Interviewer: The target is ketohydroxyglutarate aldolase from Actinophytocola xanthii.

Target sequence: MERVTVTIEDGADFSTVVEALRRAGFTVAEPLETLGVVTGTVERDALASLSAVPGVSDVERQYEIQLPPPDAPVQ

Starting nanobody: QVQLQESGGGLVQPGGSLRLSCAASGRLFSVLGESWFRQAPGKEREFVAVAKVKTGRIFYADSVQGRFTVSRDDAKNTVYLQMNSLKPEDTAVYYCAITTLYDGLHFKYYWGQGTQVTVSA

Modelled complex:
Amino acid sequence: MERVTVTIEDGADFSTVVEALRRAGFTVAEPLETLGVVTGTVERDALASLSAVPGVSDVERQYEIQLPPPDAPVQ
Amino acid sequence: QVQLQESGGGLVQPGGSLRLSCAASGRLFSVLGESWFRQAPGKEREFVAVAKVKTGRIFYADSVQGRFTVSRDDAKNTVYLQMNSLKPEDTAVYYCAITTLYDGLHFKYYWGQGTQVTVSA
Repeated sequence: MERVTVTIEDGADFSTVVEALRRAGFTVAEPLETLGVVTGTVERDALASLSAVPGVSDVERQYEIQLPPPDAPVQ
Repeated sequence: QVQLQESGGGLVQPGGSLRLSCAASGRLFSVLGESWFRQAPGKEREFVAVAKVKTGRIFYADSVQGRFTVSRDDAKNTVYLQMNSLKPEDTAVYYCAITTLYDGLHFKYYWGQGTQVTVSA
């Protein structure tokens, strides 16, 4: 499973595009309609299908190092 | 950690102008948006403007469209809100906020302390 951030075009119907993403194999983690962004996971084989969904502006894989929680022990 | 500091508020006559600044200190990663909100006494906090980092698009609330402009000075790591043609209904505490993606899946918000803007004759 790949973690991805999907950017939805400003003029598109956010909820409609998110549902189309789900039908293409996208599992939603968190939507943020104000910024036109939804995060989630998808099988690597279906990753290209997300870009083909009408209303999708960009699909970005999350392979960068994430900030740890502030209180997490480090060892 | 990350801290946001607004400045530039004050008392101004109707039709006047102010420029608010929001300076960020500390390191920010995966910034998705830089926003302004406001809260008048007795009212809920309301959206004013957002700069969407990925696309560069700026979106304004209908009540401020054409009068307010967001800009950024990257060298100073500062976001500005230029407020023109101010009206008494613009009176509020103005807050800046930054939205980040903290674990690749979930959003985190950082808020400033607020700066008072008062528009009265």

Designer: Structures and binding changes alike are computed predictions, not laboratory measurements.

Interviewer: With each chain numbered sequentially and the starting nanobody as the reference, what does F107L in CDR3 do?

Designer: It is predicted to bind worse. The binder's Phe107 rests against target Glu30, Leu32, Val37 and Thr39, and its backbone hydrogen-bonds to Glu30. Leucine may cover this partly hydrophobic patch less fully than a ring, though the variant cannot be placed reliably.

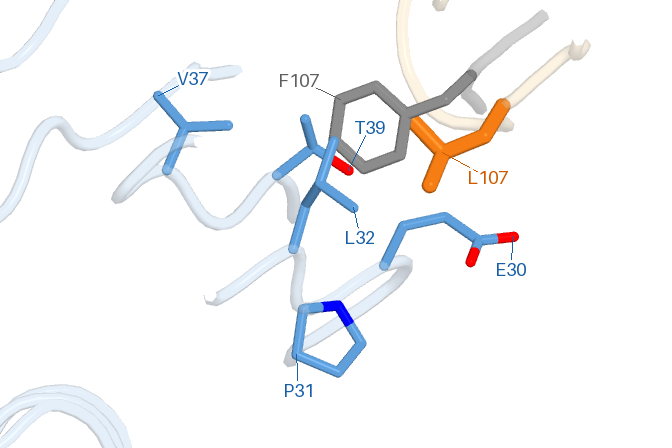
F107L, with the old side chain gray, the new one orange, and target Glu30, Pro31, Leu32, Val37 and Thr39 blue. Here and below, any dashes link polar atoms that lie close in one sampled model; the text goes by what most predictions agree on, which may be fewer bonds.

Interviewer: What about K52D in CDR2?

Designer: Predicted binding is far weaker. The binder's Lys52 forms a salt bridge with target Asp10 and lies against Leu35. The new pose is uncertain, but aspartate would put one negative charge beside another.

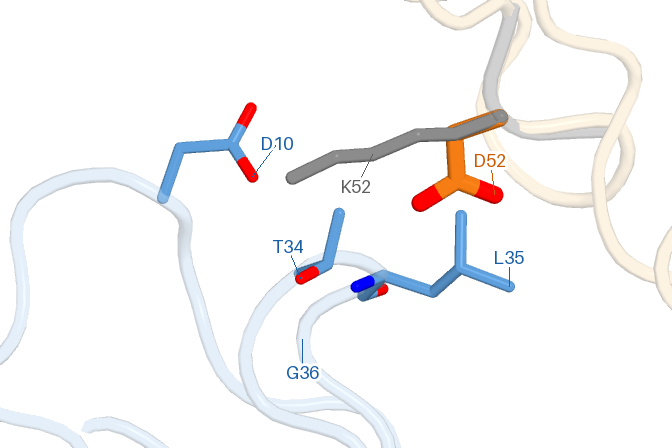
K52D laid onto the earlier design's pose, with target Asp10, Thr34 and Leu35.

Interviewer: And L101F with H106D, both in CDR3?

Designer: That design scores far below the reference, with no dependable pose. The binder's Leu101 touches target Gln62, while its His106 grazes target Glu30. Phenylalanine might crowd the first site, or aspartate might repel Glu30; their effects cannot be separated.

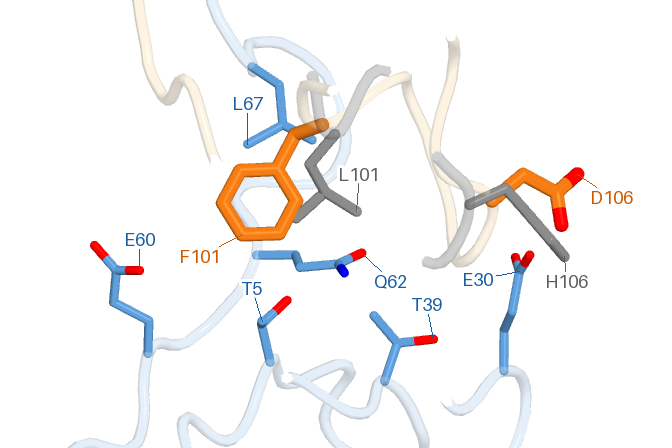
L101F and H106D, with target Glu30, Thr39 and Gln62.

Interviewer: How does K52N fare with L105D in CDR3?

Designer: The pair is predicted to bind worse. Asparagine cannot keep the salt bridge to target Asp10. The binder's Leu105 nestles against target Arg3, Ala29 and Gly40, where burying a charge could be costly even near an arginine. Both explanations are inferences, since the binding geometry is unresolved.

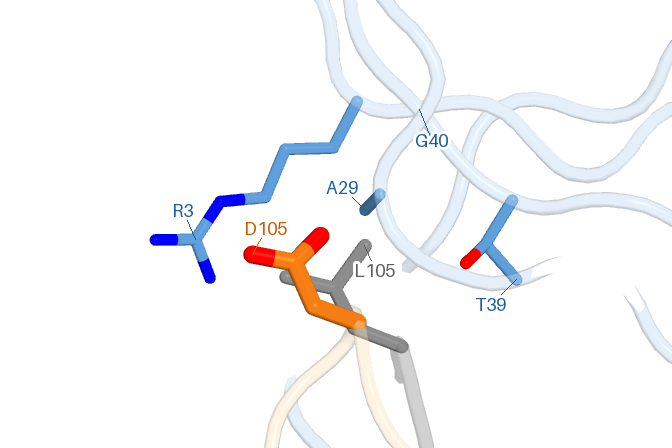
L105D, with target Arg3, Ala29, Thr39 and Gly40.

Interviewer: What happens with F29M in CDR1 and Y102F in CDR3?

Designer: Predicted binding is about unchanged, so the reference stays. The binder's Phe29 leans on target Leu67, and its Tyr102 skims target Gln66 and Leu67. Neither replacement holds a contact, while binder Phe59 now meets target Asp10. The original contacts seem dispensable.

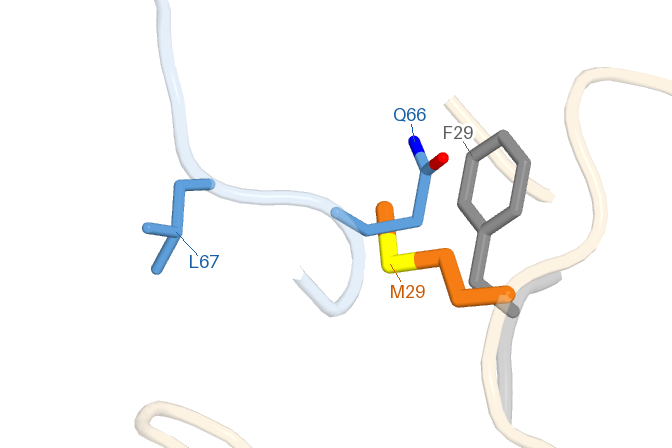
F29M, with target Gln66 and Leu67.

Interviewer: And D103V in CDR3?

Designer: It scores above the reference and takes its place. The backbone of binder Asp103 hydrogen-bonds to target Arg3, whereas valine has no lasting contact. However, binder His106 gains a hydrogen bond to target Glu30. The benefit may be indirect, through the loop's shape or less negative charge near an acidic target.

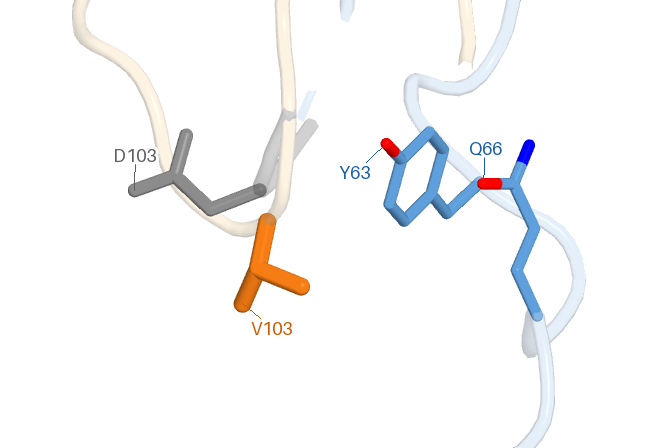
D103V, with target Tyr63 and Gln66.

Interviewer: With Val103 carried forward, what does F107A do?

Designer: Predicted binding is weaker. Alanine keeps the backbone hydrogen bond to target Glu30 and still touches target Leu32, but loses the packing against Glu30, Val37 and Thr39. The pose moves, bringing the binder's own Leu32 against target Leu35 and its Arg57 against target Asp10. As with leucine, a smaller side chain apparently cannot replace the ring.

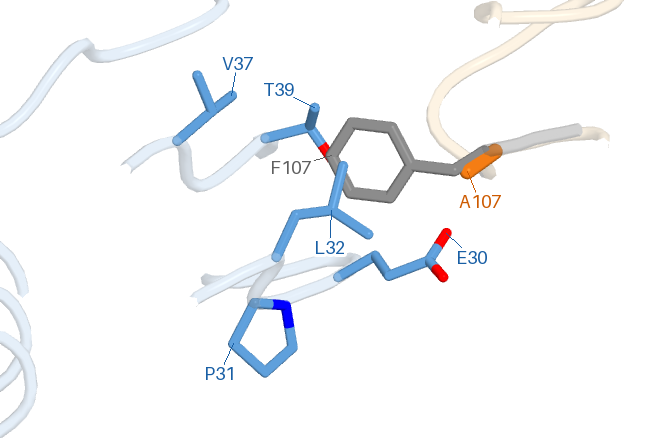
F107A, with target Glu30, Leu32, Val37 and Thr39.

Interviewer: What about Y102S together with L105V?

Designer: This design scores below the reference. Binder position 102 has no persistent contact either way. Val105 keeps leucine's contacts with target Arg3, Ala29, Thr39 and Gly40, including the backbone hydrogen bond to Thr39, although the nanobody settles differently. The contacts do not explain the drop.

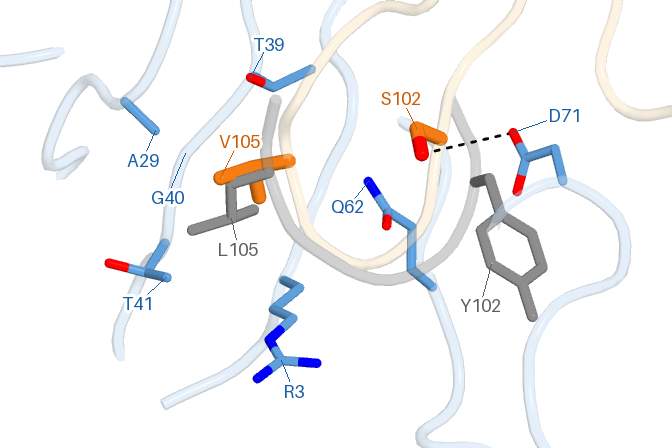
L105V and Y102S, with target Arg3, Ala29, Thr39 and Gly40.

Interviewer: How do L32Y in CDR1 and K52R fare?

Designer: They are predicted to bind better together, and both enter the reference. Binder Leu32 only brushes target Leu35, but tyrosine lies against Thr5 and Val37 and hydrogen-bonds to Glu60, a site suited to a ring with a polar tip. Arg52 retains the Asp10 salt bridge and Leu35 contact, and with more donors than lysine it also hydrogen-bonds to the backbone of target Glu33 and Thr34. Binder Thr55 and Arg57 close against Asp10, with Thr55 adding a hydrogen bond. Either substitution could account for the gain.

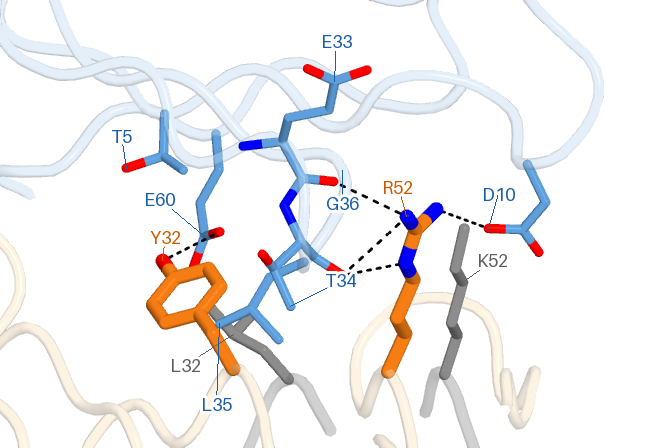
K52R and L32Y, with target Thr5, Asp10, Glu33, Thr34 and Glu60.

Interviewer: And R27I in CDR1 with F107Y?

Designer: Predicted binding is much weaker, and no trustworthy pose emerges. Binder Arg27 hardly reaches target Pro70 and Val74, whereas Phe107 is closely packed. Tyrosine's hydroxyl might fit poorly near target Leu32 and Val37, but R27I could also contribute.

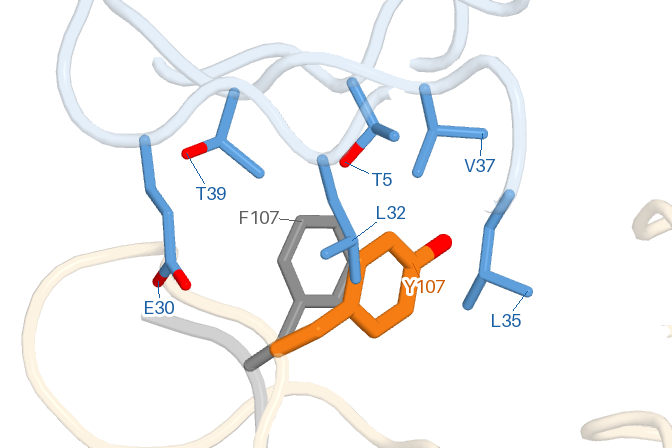
F107Y laid onto the earlier design's pose, with target Glu30, Leu32, Val37 and Thr39.

Interviewer: What does Y32L do alongside T55A in CDR2?

Designer: The design scores far below the reference. Leucine gives up tyrosine's packing and its hydrogen bond to target Glu60, merely grazing Leu35 and Val37. Alanine lacks threonine's hydroxyl and loses the hydrogen bond and close contact with target Asp10. Both losses plausibly matter.

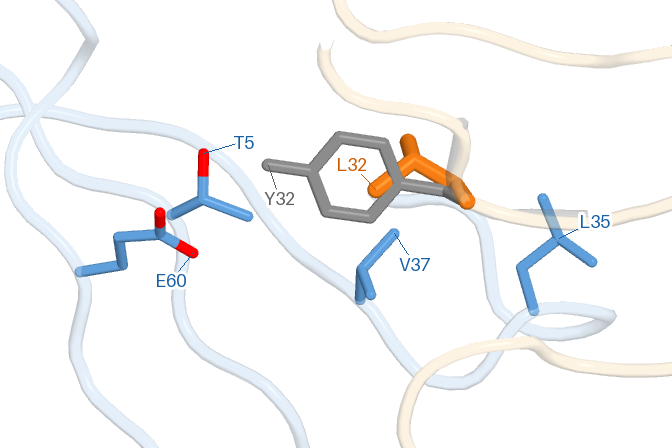
Y32L, with target Thr5, Leu35, Val37 and Glu60.

Interviewer: How about K54T in CDR2?

Designer: It is predicted to bind far worse. Binder Lys54 forms salt bridges with target Asp58 and Glu60, while the short, neutral threonine only skims Thr7, Leu35 and Val37. Binder Tyr32 also switches its hydrogen bond from Glu60 to target Thr5. This acidic patch appears to need a long, positive side chain.

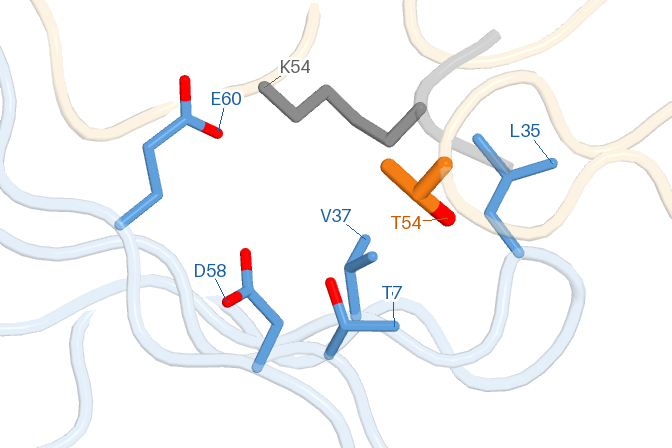
K54T, with target Thr7, Asp58 and Glu60.

Interviewer: And R57G in CDR2 with Y102S?

Designer: Predicted binding is stronger, making this the reference. Binder Arg57 rests against target Asp10, which glycine scarcely reaches, and neither residue at binder position 102 holds a contact. The contacts offer no explanation, though glycine might ease the loop's turn. Since Y102S also appears in a design predicted to bind worse, its own effect remains unclear.

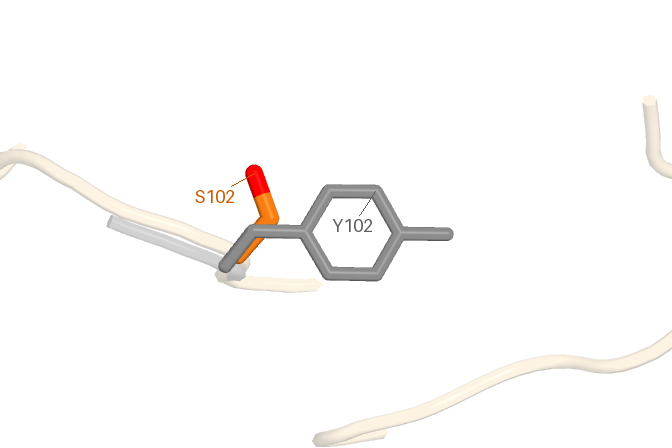
Y102S, with no target residue close enough to be drawn.

Interviewer: What does T55K do?

Designer: It scores far below the reference. Binder Thr55 sits against target Asp10 and hydrogen-bonds to it; lysine loses both interactions and just brushes target Thr7 and Ser57. Despite its complementary charge, lysine is probably too long to fit there.

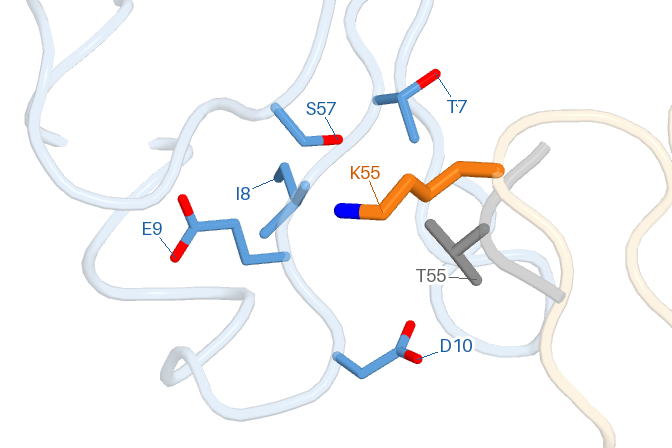
T55K, with target Thr7, Asp10 and Ser57.

Interviewer: How does R52I fare with T99F in CDR3?

Designer: The pair is predicted to bind much worse, and its placement is uncertain. Isoleucine cannot reproduce arginine's salt bridge to target Asp10 or its hydrogen bonds to the Glu33 and Thr34 backbone. Binder Thr99 already touches target Leu35, so phenylalanine might also crowd that spot.

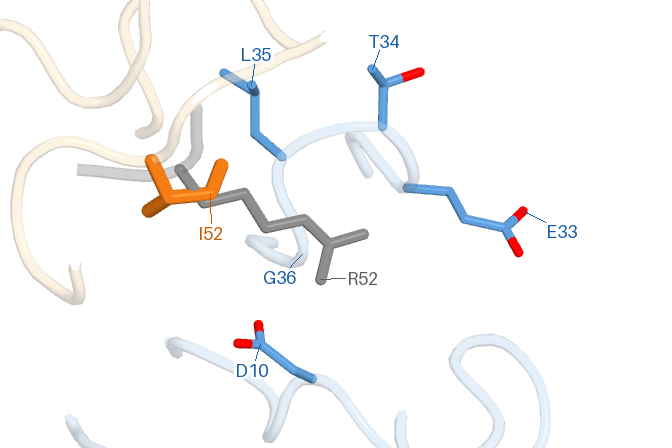
R52I laid onto the earlier design's pose, with target Asp10, Glu33, Thr34 and Leu35.

Interviewer: And L105A with Y109L, both in CDR3?

Designer: Predicted binding is far weaker. Ala105 keeps the backbone hydrogen bond to target Thr39 but loses leucine's packing against Arg3, Ala29, Thr39 and Gly40. Binder Tyr109 lightly touches target Leu32, and its replacement makes no regular contact. Binder Leu101 and His106 also lose their packing against target Thr39 and Glu30, respectively, and binder Gly104 loses its backbone hydrogen bond to target Gln62. Leu105 may brace the loop, though Y109L could share responsibility.

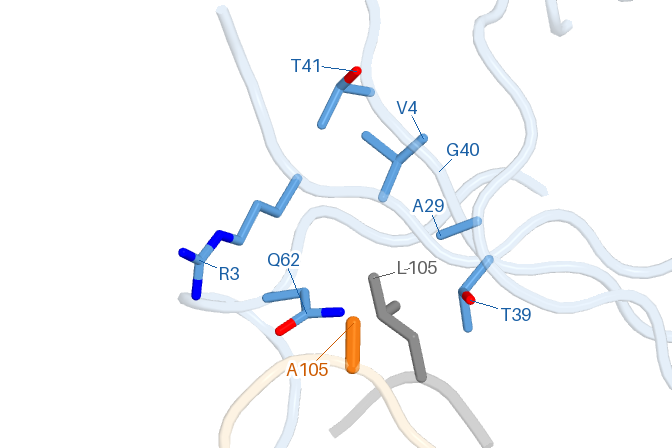
L105A, with target Arg3, Ala29, Thr39, Gly40 and Gln62.

Interviewer: Which design comes out best overall?

Designer: The one carrying L32Y, K52R, R57G, Y102S and D103V. It scores far above the starting nanobody, and its interface is modelled with confidence.

Final sequence: QVQLQESGGGLVQPGGSLRLSCAASGRLFSVYGESWFRQAPGKEREFVAVARVKTGGIFYADSVQGRFTVSRDDAKNTVYLQMNSLKPEDTAVYYCAITTLSVGLHFKYYWGQGTQVTVSA

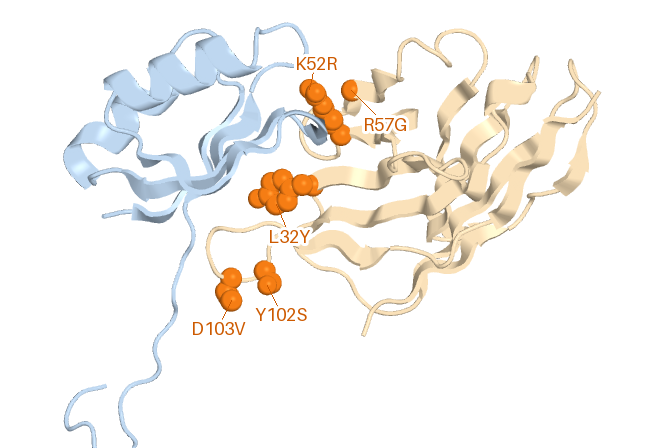
The final complex, with the target pale blue, the binder pale orange and the side chains that differ from the start as orange spheres.

Interviewer: What does this target want from a binder?

Designer: The predictions favor well-placed polar partners for its acidic residues. Binder Arg52 pairs with target Asp10 and reaches the helix backbone at Glu33 and Thr34, while the small, hydroxyl-bearing Thr55 also engages Asp10. Binder Lys54 supplies a positive charge for target Glu60, and binder Tyr32 hydrogen-bonds to that same residue while covering target Thr5 and Val37.

In CDR3, they favor two hydrophobic anchors, each backed by a backbone hydrogen bond: Leu105 against target Arg3, Ala29, Thr39 and Gly40, and Phe107 against target Glu30, Leu32, Val37 and Thr39. Binder positions 57, 102 and 103 need little direct contact and offer room to vary.

The predictions argue against shrinking either anchor, removing the positive charge at binder position 52 or 54, or putting lysine at 55. Making the anchors more polar also looks unfavorable, although that evidence comes only from paired substitutions.